Nanobody recognition of a mixed strand-and-loop surface on a WGR domain-containing protein

The target is a WGR domain-containing protein from Candidatus Bandiella numerosa, and the chain modelled here may be only one domain of it. The binder is a nanobody, a single antibody domain that reaches its target mainly through three loops, CDR1 to CDR3. The site poses a problem of mixed chemistry. Exposed strands and neighbouring loops present leucine, isoleucine and phenylalanine side chains, which favor nonpolar partners, but acidic, basic and polar groups lie among them. A binder must cover the greasy patches without burying a charge badly or placing like charges together. The structures and the effects on binding described here are all computed predictions, plausible but not verified by experiment.

Target sequence: MTNSLKYKAKYSSALPVIQSHLWKRYYFESKDRYYIVILQQDLFHEWSIIKCYGGKDNKLGNLIIQSCDSYDEAINEIEEIKKTRKAHKYVLKYRK

Starting nanobody sequence: QVQLVESGGGLVQTGDSLRLSCAASGRTSDIYMMGWFRQAPGKERELVAAIYWSSGTTYYADFAKGRFTISRDNAKNMLYLRMSSLKPEDTAVYYCAAEVVIRSPEPPGLVTYWGQGTQVTVSS

Backbone model:
């Protein structure tokens, strides 16, 4: 699935509320690789998980954006990502 | 840093068309998406249209469908909004926004930059 085709199926007279205090950023790394996970609202104020990862020597890493239907769904996905990164020997170096 | 400068606003009459431009400068290589927002006096800022920078895929608020067209020129780092069949309720300050991936040096994240806005006033 390509993240470039993200459309909002329904748009009412108002956007969801911005809750910037709930936005999170995680930086995971292993010996020679990085994995960045960003939880924030996008320009549509919808919850999104942005994943940027690759080799530390290569700035042309992968970028995946996952739209989420709710904050709770996004948090559940984040917890699964944390488990997966830990299982793959990544260490959380920075959290905001 | 990314700087955004809007232009093309003004005073027009009901039924007129207007084209807004937004020039992006600075560290523009990691722009993920850009969009137009508007804010009328006493109202909340609302999305008008947005475009994913690489793919060119677009999204429009319901009130804009059929009347407004967003477009971009990646080579010139320009974002455009063509507005037609303008109505008095379209009167607002129009803002350009860019969502940029910040990857280095630290901290990583997505950051939204805003322009100063350009006034559009539609008289009857």
């Amino acid at each position: 699935m390509t993240n470039s085709l993200k459309y909002k199926a329904k748009y009412s007279s108002a956007l969801p509320v911005i809750q910037s205090h709930l936005w999170k950023r995680y930086y995971f790394e292993s010996k020679d690789r990085y994995y960045i996970v960003i939880l924030q609202q996008d320009l549509f104020h919808e919850w999104s998980i942005i994943k940027c990862y690759g080799g530390k020597d290569n700035k042309l890493g992968n970028l995946i954006i996952q739209s989420c239907d709710s904050y709770d769904e996004a948090i559940n996905e984040i917890e699964e990502i944390k488990k997966t990164r830990k299982a793959h020997k990544y260490v959380l170096k920075y959290r905001k | 840093q990314v700087q955004l400068v809007e232009s093309g606003g003004g005073l027009v009459q009901t039924g007129d068309s207007l084209r807004l431009s937004c020039a992006a400068s600075g560290r523009t290589s990691d722009i993920y998406m850009m969009g137009w927002f508007r804010q009328a006096p006493g109202k909340e800022r609302e999305l008008v249209a947005a475009i994913y920078w690489s793919s060119g895929t677009t999204y429009y608020a319901d009130f804009a469908k059929g009347r407004f067209t967003i477009s971009r020129d990646n080579a010139k780092n320009m974002l455009y909004l063509r507005m037609s069949s303008l109505k008095p309720e379209d009167t607002a300050v129009y803002y350009c926004a860019a969502e940029v991936v910040i990857r280095s040096p630290e901290p990583p994240g997505l950051v939204t930059y805003w322009g100063q806005g350009t006034q559009v006033t539609v008289s009857s």

Residues are numbered sequentially along each chain, not by an antibody scheme. In the starting model, the binder's Met33, Leu47, Ala50, Tyr52 and Tyr59 met the target's Phe44, while Phe37 and Glu99 lay against Leu43. Tyr32 covered the target's Ile65. Further along CDR3, Pro108 lay against Tyr27 and Ile36 and made a backbone hydrogen bond to Arg25, and Leu110 contacted Gln40 and Ile50. This design was the first current lead.

The first candidate carried Gly109→Ala in CDR3, where the glycine made only marginal contact with the target's Arg25 and Ile38. Predicted binding was unchanged, and the lead stayed as it was. Ala109 kept the same slight contacts, while neighbouring Pro108 exchanged Tyr27 for Cys52. One added methyl group was probably too small a change to matter here.

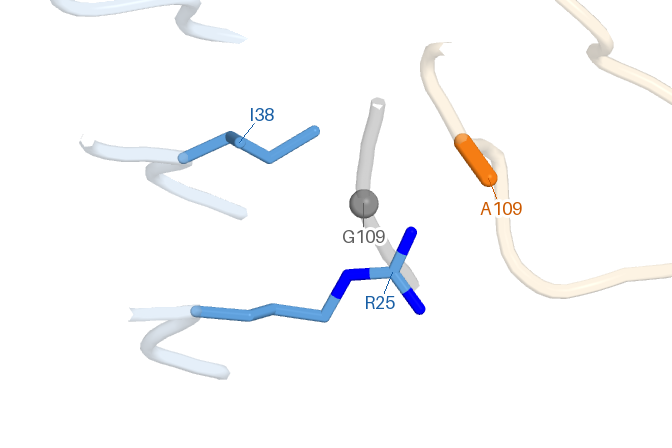
Gly109→Ala beside the target's Arg25 and Ile38, with the old side chain in gray, the new one in orange and the target's residues in blue. The close-ups each come from a single predicted structure, whose polar contacts are dashed; the text counts only contacts that most of the models share.

Ser55→Leu changed a CDR2 residue that had no steady contact with the target. The mutation was predicted to be tolerated, with no gain, so the starting design remained the lead. Leu55 found no steady partner either, which fits the absence of an effect.

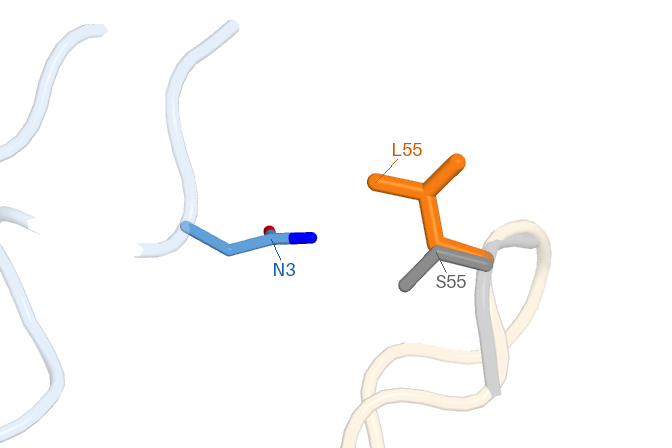
Ser55→Leu in CDR2, with the target's Asn3 and the old binder laid onto the new pose.

Met33→Leu addressed a CDR1 side chain that lay against the target's Leu43 and Phe44. The predicted effect was neutral, and Met33 was retained in the lead. Leu33 kept both contacts and added one with Asp42. Exchanging one nonpolar side chain for another likely preserved the character of the contact.

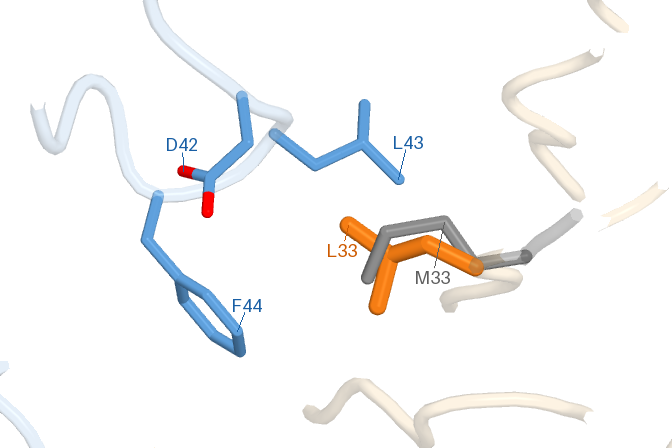
Met33→Leu beside the target's Asp42, Leu43 and Phe44.

At position 104 in CDR3, the next candidate carried Ser104→Asn; the serine had no steady target contact. Predicted binding was again unchanged, and the lead kept its serine. Asn104 made no steady contact of its own, so one polar residue had simply replaced another at the margin of the interface.

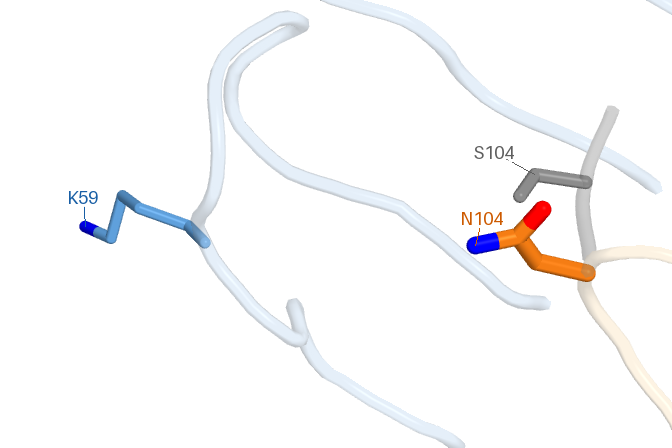
Ser104→Asn in CDR3, shown with the target's Lys59.

Ser104→Asp placed a negative charge at the same position, again starting from a serine without a steady partner. This too was predicted to be tolerated without benefit, and it was not carried forward. Asp104 itself gained no steady contact. Nearby, the side chain of Arg103 formed a hydrogen bond to the backbone of the target's Leu60, while Pro108 lost Tyr27; these small changes may have offset each other.

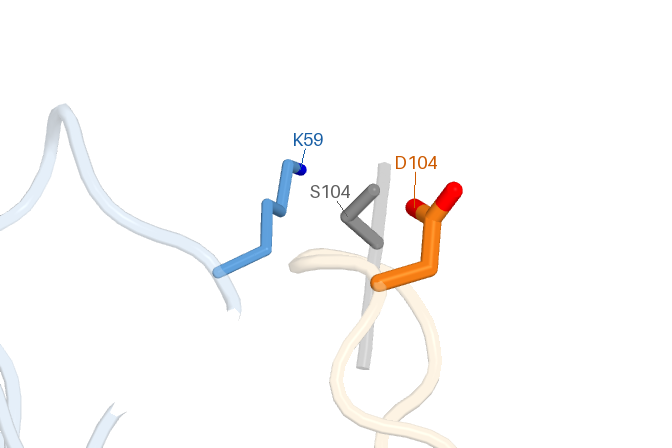
Ser104→Asp in CDR3, shown with the target's Lys59.

Gly35→Glu altered a CDR1 position where the glycine only grazed the target's Leu43. Predicted binding was reduced, and Gly35 stayed in the lead. The model offered no dependable placement for this candidate, so its contacts cannot be read. A large, charged side chain beside a leucine is a likely source of the difficulty.

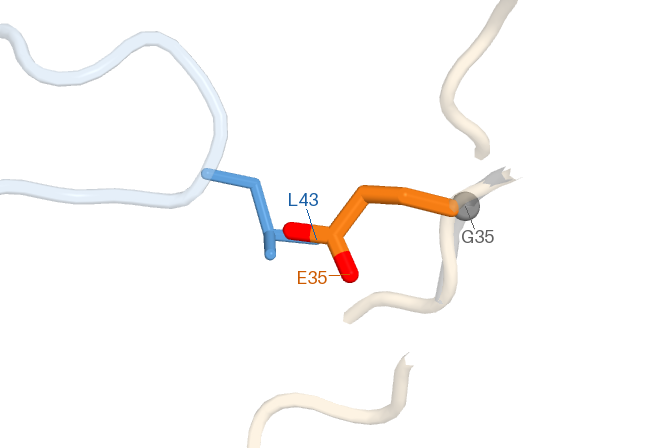
Gly35→Glu near the target's Leu43, with the variant laid onto the earlier design's pose.

Tyr32→Asp + Ser55→His + Leu110→Tyr spanned all three loops. Tyr32 had covered the target's Ile65, Ser55 had no steady contact, and Leu110 had lain against Gln40 and Ile50. Together the mutations were predicted to diminish binding, and none was kept. No reliable arrangement emerged. Placing a charge where Tyr32 met an isoleucine may have contributed, but the three effects cannot be separated.

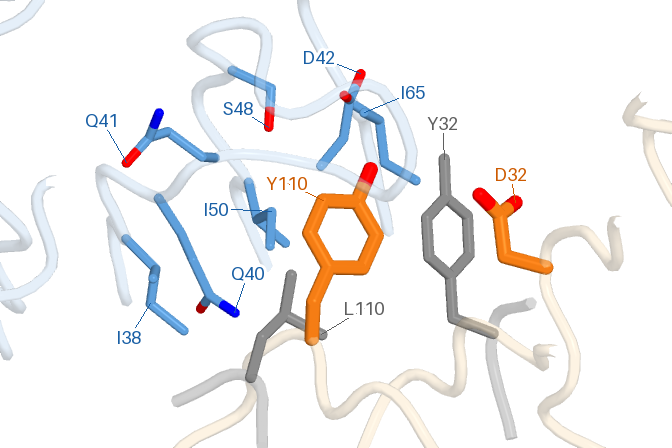
Tyr32→Asp and Leu110→Tyr, with target residues including Ile65, Gln40 and Ile50.

Val101→Asp + Leu110→Glu put two acidic residues into CDR3. Val101 had made slight contact with the target's Cys52, and Leu110 had contacted Gln40 and Ile50. The combination was predicted to be damaging, and the starting design remained the lead. Again the complex could not be placed with assurance. Loss of nonpolar character at one or both positions is a reasonable inference, though their shares are unknown.

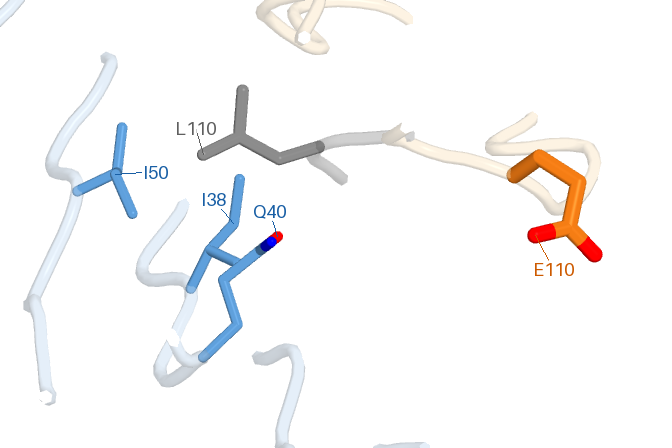
Leu110→Glu near the target's Ile38, Gln40 and Ile50, with the variant laid onto the earlier design's pose.

Tyr52→Lys + Ile102→Leu paired a CDR2 mutation with one in CDR3. Tyr52 had lain against the target's Phe44, whereas Ile102 had no steady contact. Predicted binding was improved, and this candidate became the current lead. Lys52 formed a hydrogen bond with the target's Ser67, and Arg103 gained contact with Leu63. Leu102 still had no steady partner, and Met33 and Ala50 both lost Phe44. A polar partner for Ser67 may have helped, but the pair was not tested separately.

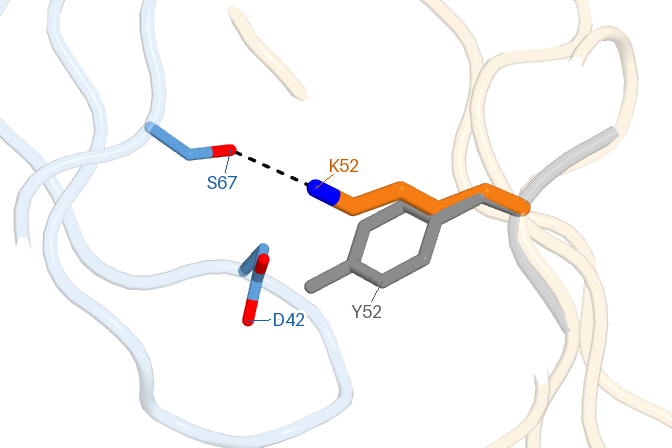
Tyr52→Lys near the target's Asp42 and Ser67, with the old binder laid onto the new pose.

Met33→Gln was then made in that lead, where Met33 contacted the target's Asp42 and Leu43. The mutation was predicted to boost binding, and Gln33 was carried forward. It contacted Leu43 and Phe44. The binder's Phe37 gained Leu15 and its Glu46 gained a hydrogen bond with Ser13, while Leu47 lost Leu15 and the binder's Asp62 lost its bond to the backbone of Ser13. A polar side chain may suit this mixed patch better than methionine.

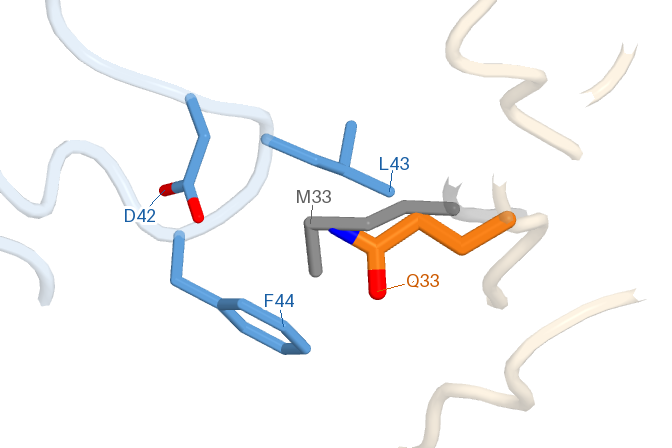
Met33→Gln beside the target's Asp42, Leu43 and Phe44.

Gln33→Leu returned a nonpolar residue to that position, replacing a glutamine in contact with the target's Leu43 and Phe44. Predicted binding was greatly reduced, and Gln33 stayed. No trustworthy pose was obtained. Lost polarity is one possible reason, but it does not explain the size of the effect, since leucine had been tolerated in place of methionine in the starting design.

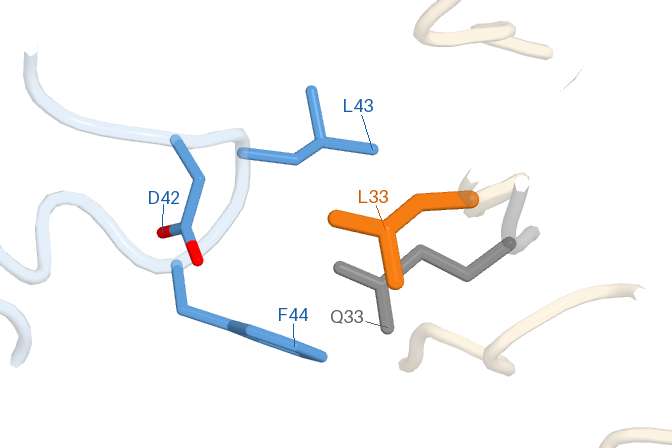
Gln33→Leu beside the target's Asp42, Leu43 and Phe44.

Glu99→Leu concerned a CDR3 side chain that contacted the target's Asp42 and Leu43 and formed a hydrogen bond to the backbone of Leu43. It also held a negative charge close to that of Asp42. The predicted effect was positive, and Leu99 joined the lead. Leu99 kept contact with both residues as the binder shifted, and Gln33 now formed hydrogen bonds to Asp42 and to the backbone of Leu43. Relief of repulsion between like charges probably outweighed the bond lost by Glu99.

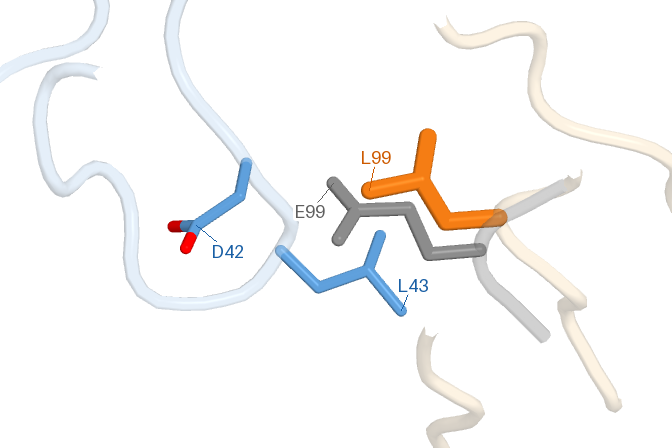
Glu99→Leu beside the target's Asp42 and Leu43.

Ser104→Asp was now tried in the changed lead, where Ser104 still had no steady target contact. This time predicted binding was reduced, and serine was retained. Asp104 made slight contact with the target's Lys59, and the binder's placement shifted. Opposite charges would ordinarily suit each other, so the contacts do not explain the decline.

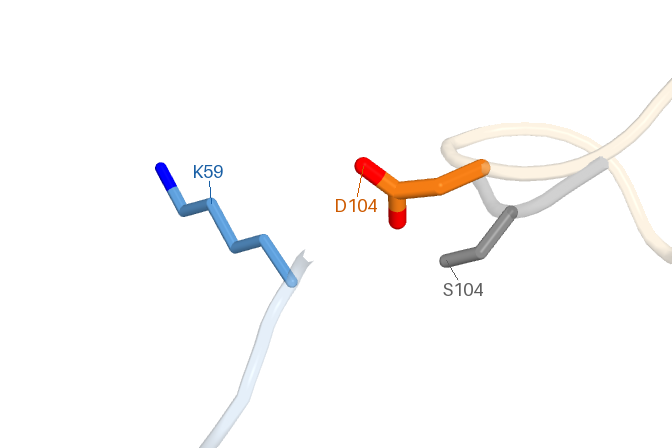
Ser104→Asp near the target's Lys59, with the old binder laid onto the new pose.

Ala50→Tyr enlarged a small CDR2 residue that contacted the target's Phe44. It was predicted to be damaging, and Ala50 remained in the lead. Tyr50 still met Phe44, and the binder's Tyr60 gained contacts with Ala9 and Lys10. However, Lys52 lost both Phe44 and its salt bridge with the target's Glu46. The bulk of tyrosine may have disturbed this neighbouring charge pair.

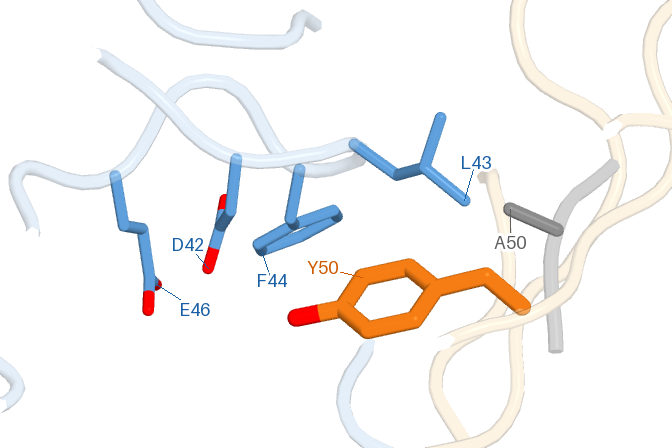
Ala50→Tyr beside target residues Asp42, Leu43, Phe44 and Glu46.

Leu102→Thr + Gly109→Ser changed two lightly engaged CDR3 residues: Leu102 brushed the target's Leu63, and Gly109 touched Ile38 and Gln40 only marginally. Predicted binding was diminished, and neither mutation was adopted. Thr102 lost its slight contact, Ser109 lay marginally near Arg25 and Ile38, and Pro108 lost Ile38. Arg103 did gain a hydrogen bond to the backbone of Leu60. Reduced nonpolar contact may be responsible, but the two mutations were not separated.

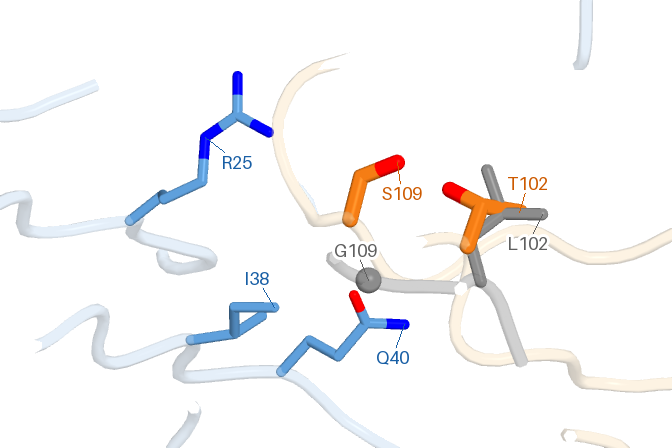
Leu102→Thr and Gly109→Ser near the target's Arg25, Ile38 and Gln40.

Val101→Ala + Pro108→Ala + Val111→His reshaped CDR3 at three places. Val101 had contacted the target's Leu63, Pro108 had met Ile36, Ile38 and Cys52 while its backbone bonded to Arg25, and Val111 had no steady contact. The combination was predicted to be advantageous and became the current lead. Ala101 kept Leu63, and Ala108 kept everything except Ile38. After a shift in placement, Arg103 gained Leu60 and Gly61, including a hydrogen bond to the backbone of Gly61. Smaller side chains may have eased this rearrangement, but no single mutation can be credited.

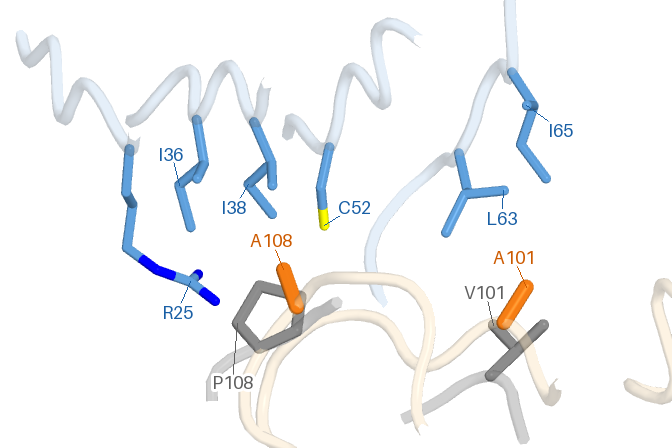
Val101→Ala and Pro108→Ala near target residues including Arg25, Ile36, Cys52 and Leu63.

Leu99→Tyr + Gly109→Tyr introduced two large aromatic residues. Leu99 had contacted the target's Asp42 and Leu43, while Gly109 had touched Ile38, Gln40 and Ile50 only slightly. Predicted binding fell sharply, and the lead was left unchanged. The model could not settle on a dependable complex. Excess bulk is a likely cause, although it could lie at either position or both.

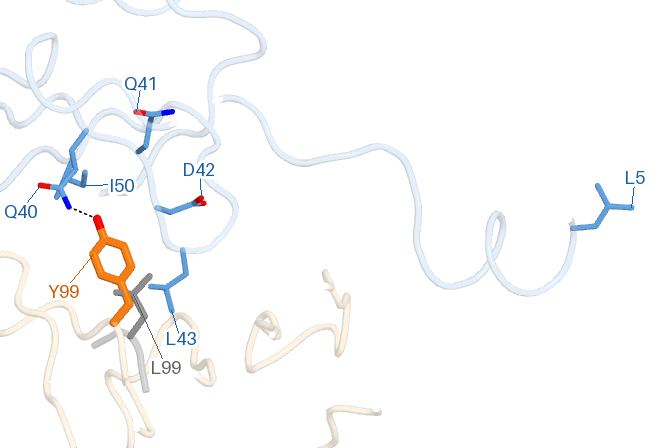
Leu99→Tyr near target residues including Asp42, Leu43 and Ile50.

Leu99→Glu + Leu102→Ile + Thr112→Val restored the acid at position 99 and altered two other CDR3 residues. Leu99 had contacted the target's Asp42 and Leu43, Leu102 had brushed Leu63, and Thr112 had no steady contact. The predicted effect was strongly negative, and none of the three was kept. Glu99 regained its bond to the backbone of Leu43, but its charge again sat close to that of Asp42. Gln33 lost its contact with Asp42 and its bond to the Leu43 backbone, and Arg103 lost Leu60. Like-charge repulsion is a plausible contributor, though the other mutations may also have mattered.

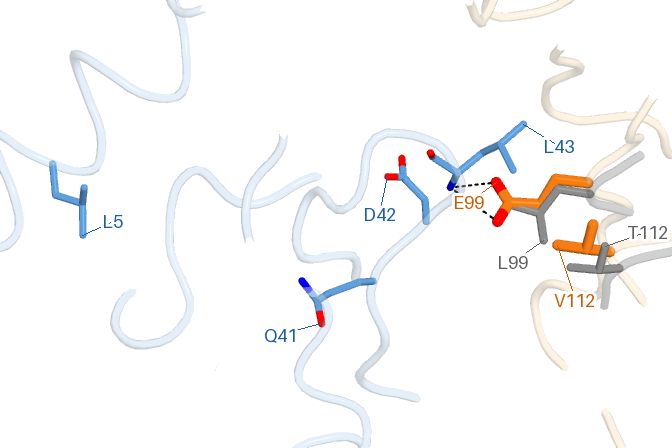
Leu99→Glu and Thr112→Val near the target's Leu5, Gln41, Asp42 and Leu43.

Ala108→Glu + Thr112→Met changed a residue whose backbone bonded to the target's Arg25 and whose side chain met Ile36 and Cys52, along with one that had no steady contact. Predicted binding was reduced, and the lead kept Ala108 and Thr112. Glu108 formed a salt bridge with Arg25, and Met112 contacted Leu5 and Leu43. Against this, the older contacts of residue 108 disappeared, Arg103 lost Leu60 and Gly61, and Ser104 lost a backbone hydrogen bond with Gly61. The new charge pair apparently did not compensate for these losses, though the two mutations were not separated.

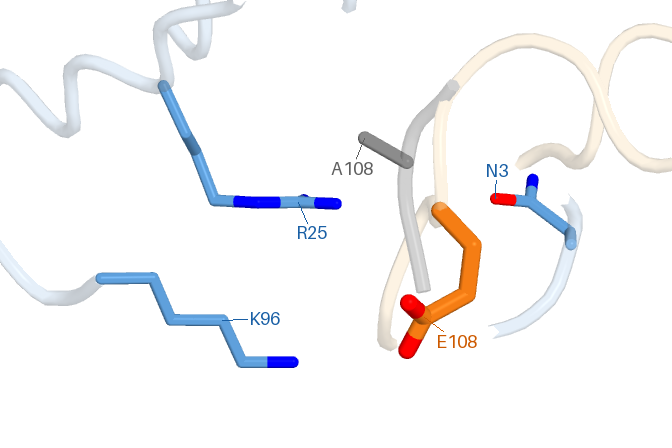
Ala108→Glu near the target's Asn3, Arg25 and Lys96, with the old binder laid onto the new pose.

The overall best design was therefore the one that gained Val101→Ala + Pro108→Ala + Val111→His, on top of Tyr52→Lys, Ile102→Leu, Met33→Gln and Glu99→Leu. Its predicted binding was greatly improved over that of the starting nanobody.

Final nanobody sequence: QVQLVESGGGLVQTGDSLRLSCAASGRTSDIYQMGWFRQAPGKERELVAAIKWSSGTTYYADFAKGRFTISRDNAKNMLYLRMSSLKPEDTAVYYCAALVALRSPEPAGLHTYWGQGTQVTVSS

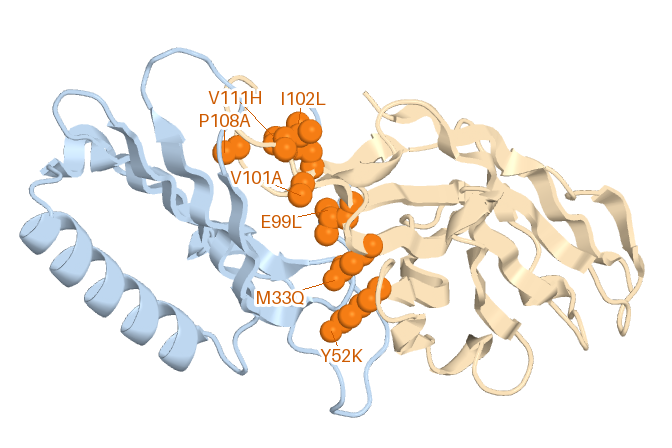
The whole final complex, with the target in pale blue, the binder in pale orange and the side chains that differ from the start as orange spheres.

What this target wants, as far as the predictions go, is a nonpolar interface with polar groups at selected points. Near the target's Asp42 and Leu43, they favor an uncharged polar glutamine at position 33 and a leucine at 99. Glutamate at 99 is disfavored, most simply because it faces Asp42, and tyrosine there appeared only in a paired candidate that fared much worse. Ala50 is best kept small beside Phe44. Lys52, which in the final model contacts Phe44 and pairs with the target's Glu46, looks favorable, but it arrived together with Leu102.

In CDR3, compact nonpolar residues at 101 and 108 are favored as part of a combination, alongside His111, while acids at either position occurred only in poorer combinations. Leu110 covers Gln40 and Ile50, and Tyr32 covers Ile65; replacing them with the residues tried here was unfavorable, though never in isolation. Arg103 was never mutated, yet its contacts with Leu60, Gly61 and Leu63 in the final model argue for keeping it.

Some positions call mainly for restraint. Gly35 should not become glutamate. Gly109 tolerated alanine in the starting design, but serine and tyrosine there accompanied losses. Ser104 accepted asparagine and aspartate at first, yet aspartate became unfavorable in a later lead, so a tolerated mutation should be reconsidered whenever its surroundings change. Above all, the predictions favor matching the greasy surface with side chains of suitable size, keeping negative charge away from Asp42, and not assuming that a new salt bridge will repay the contacts it displaces.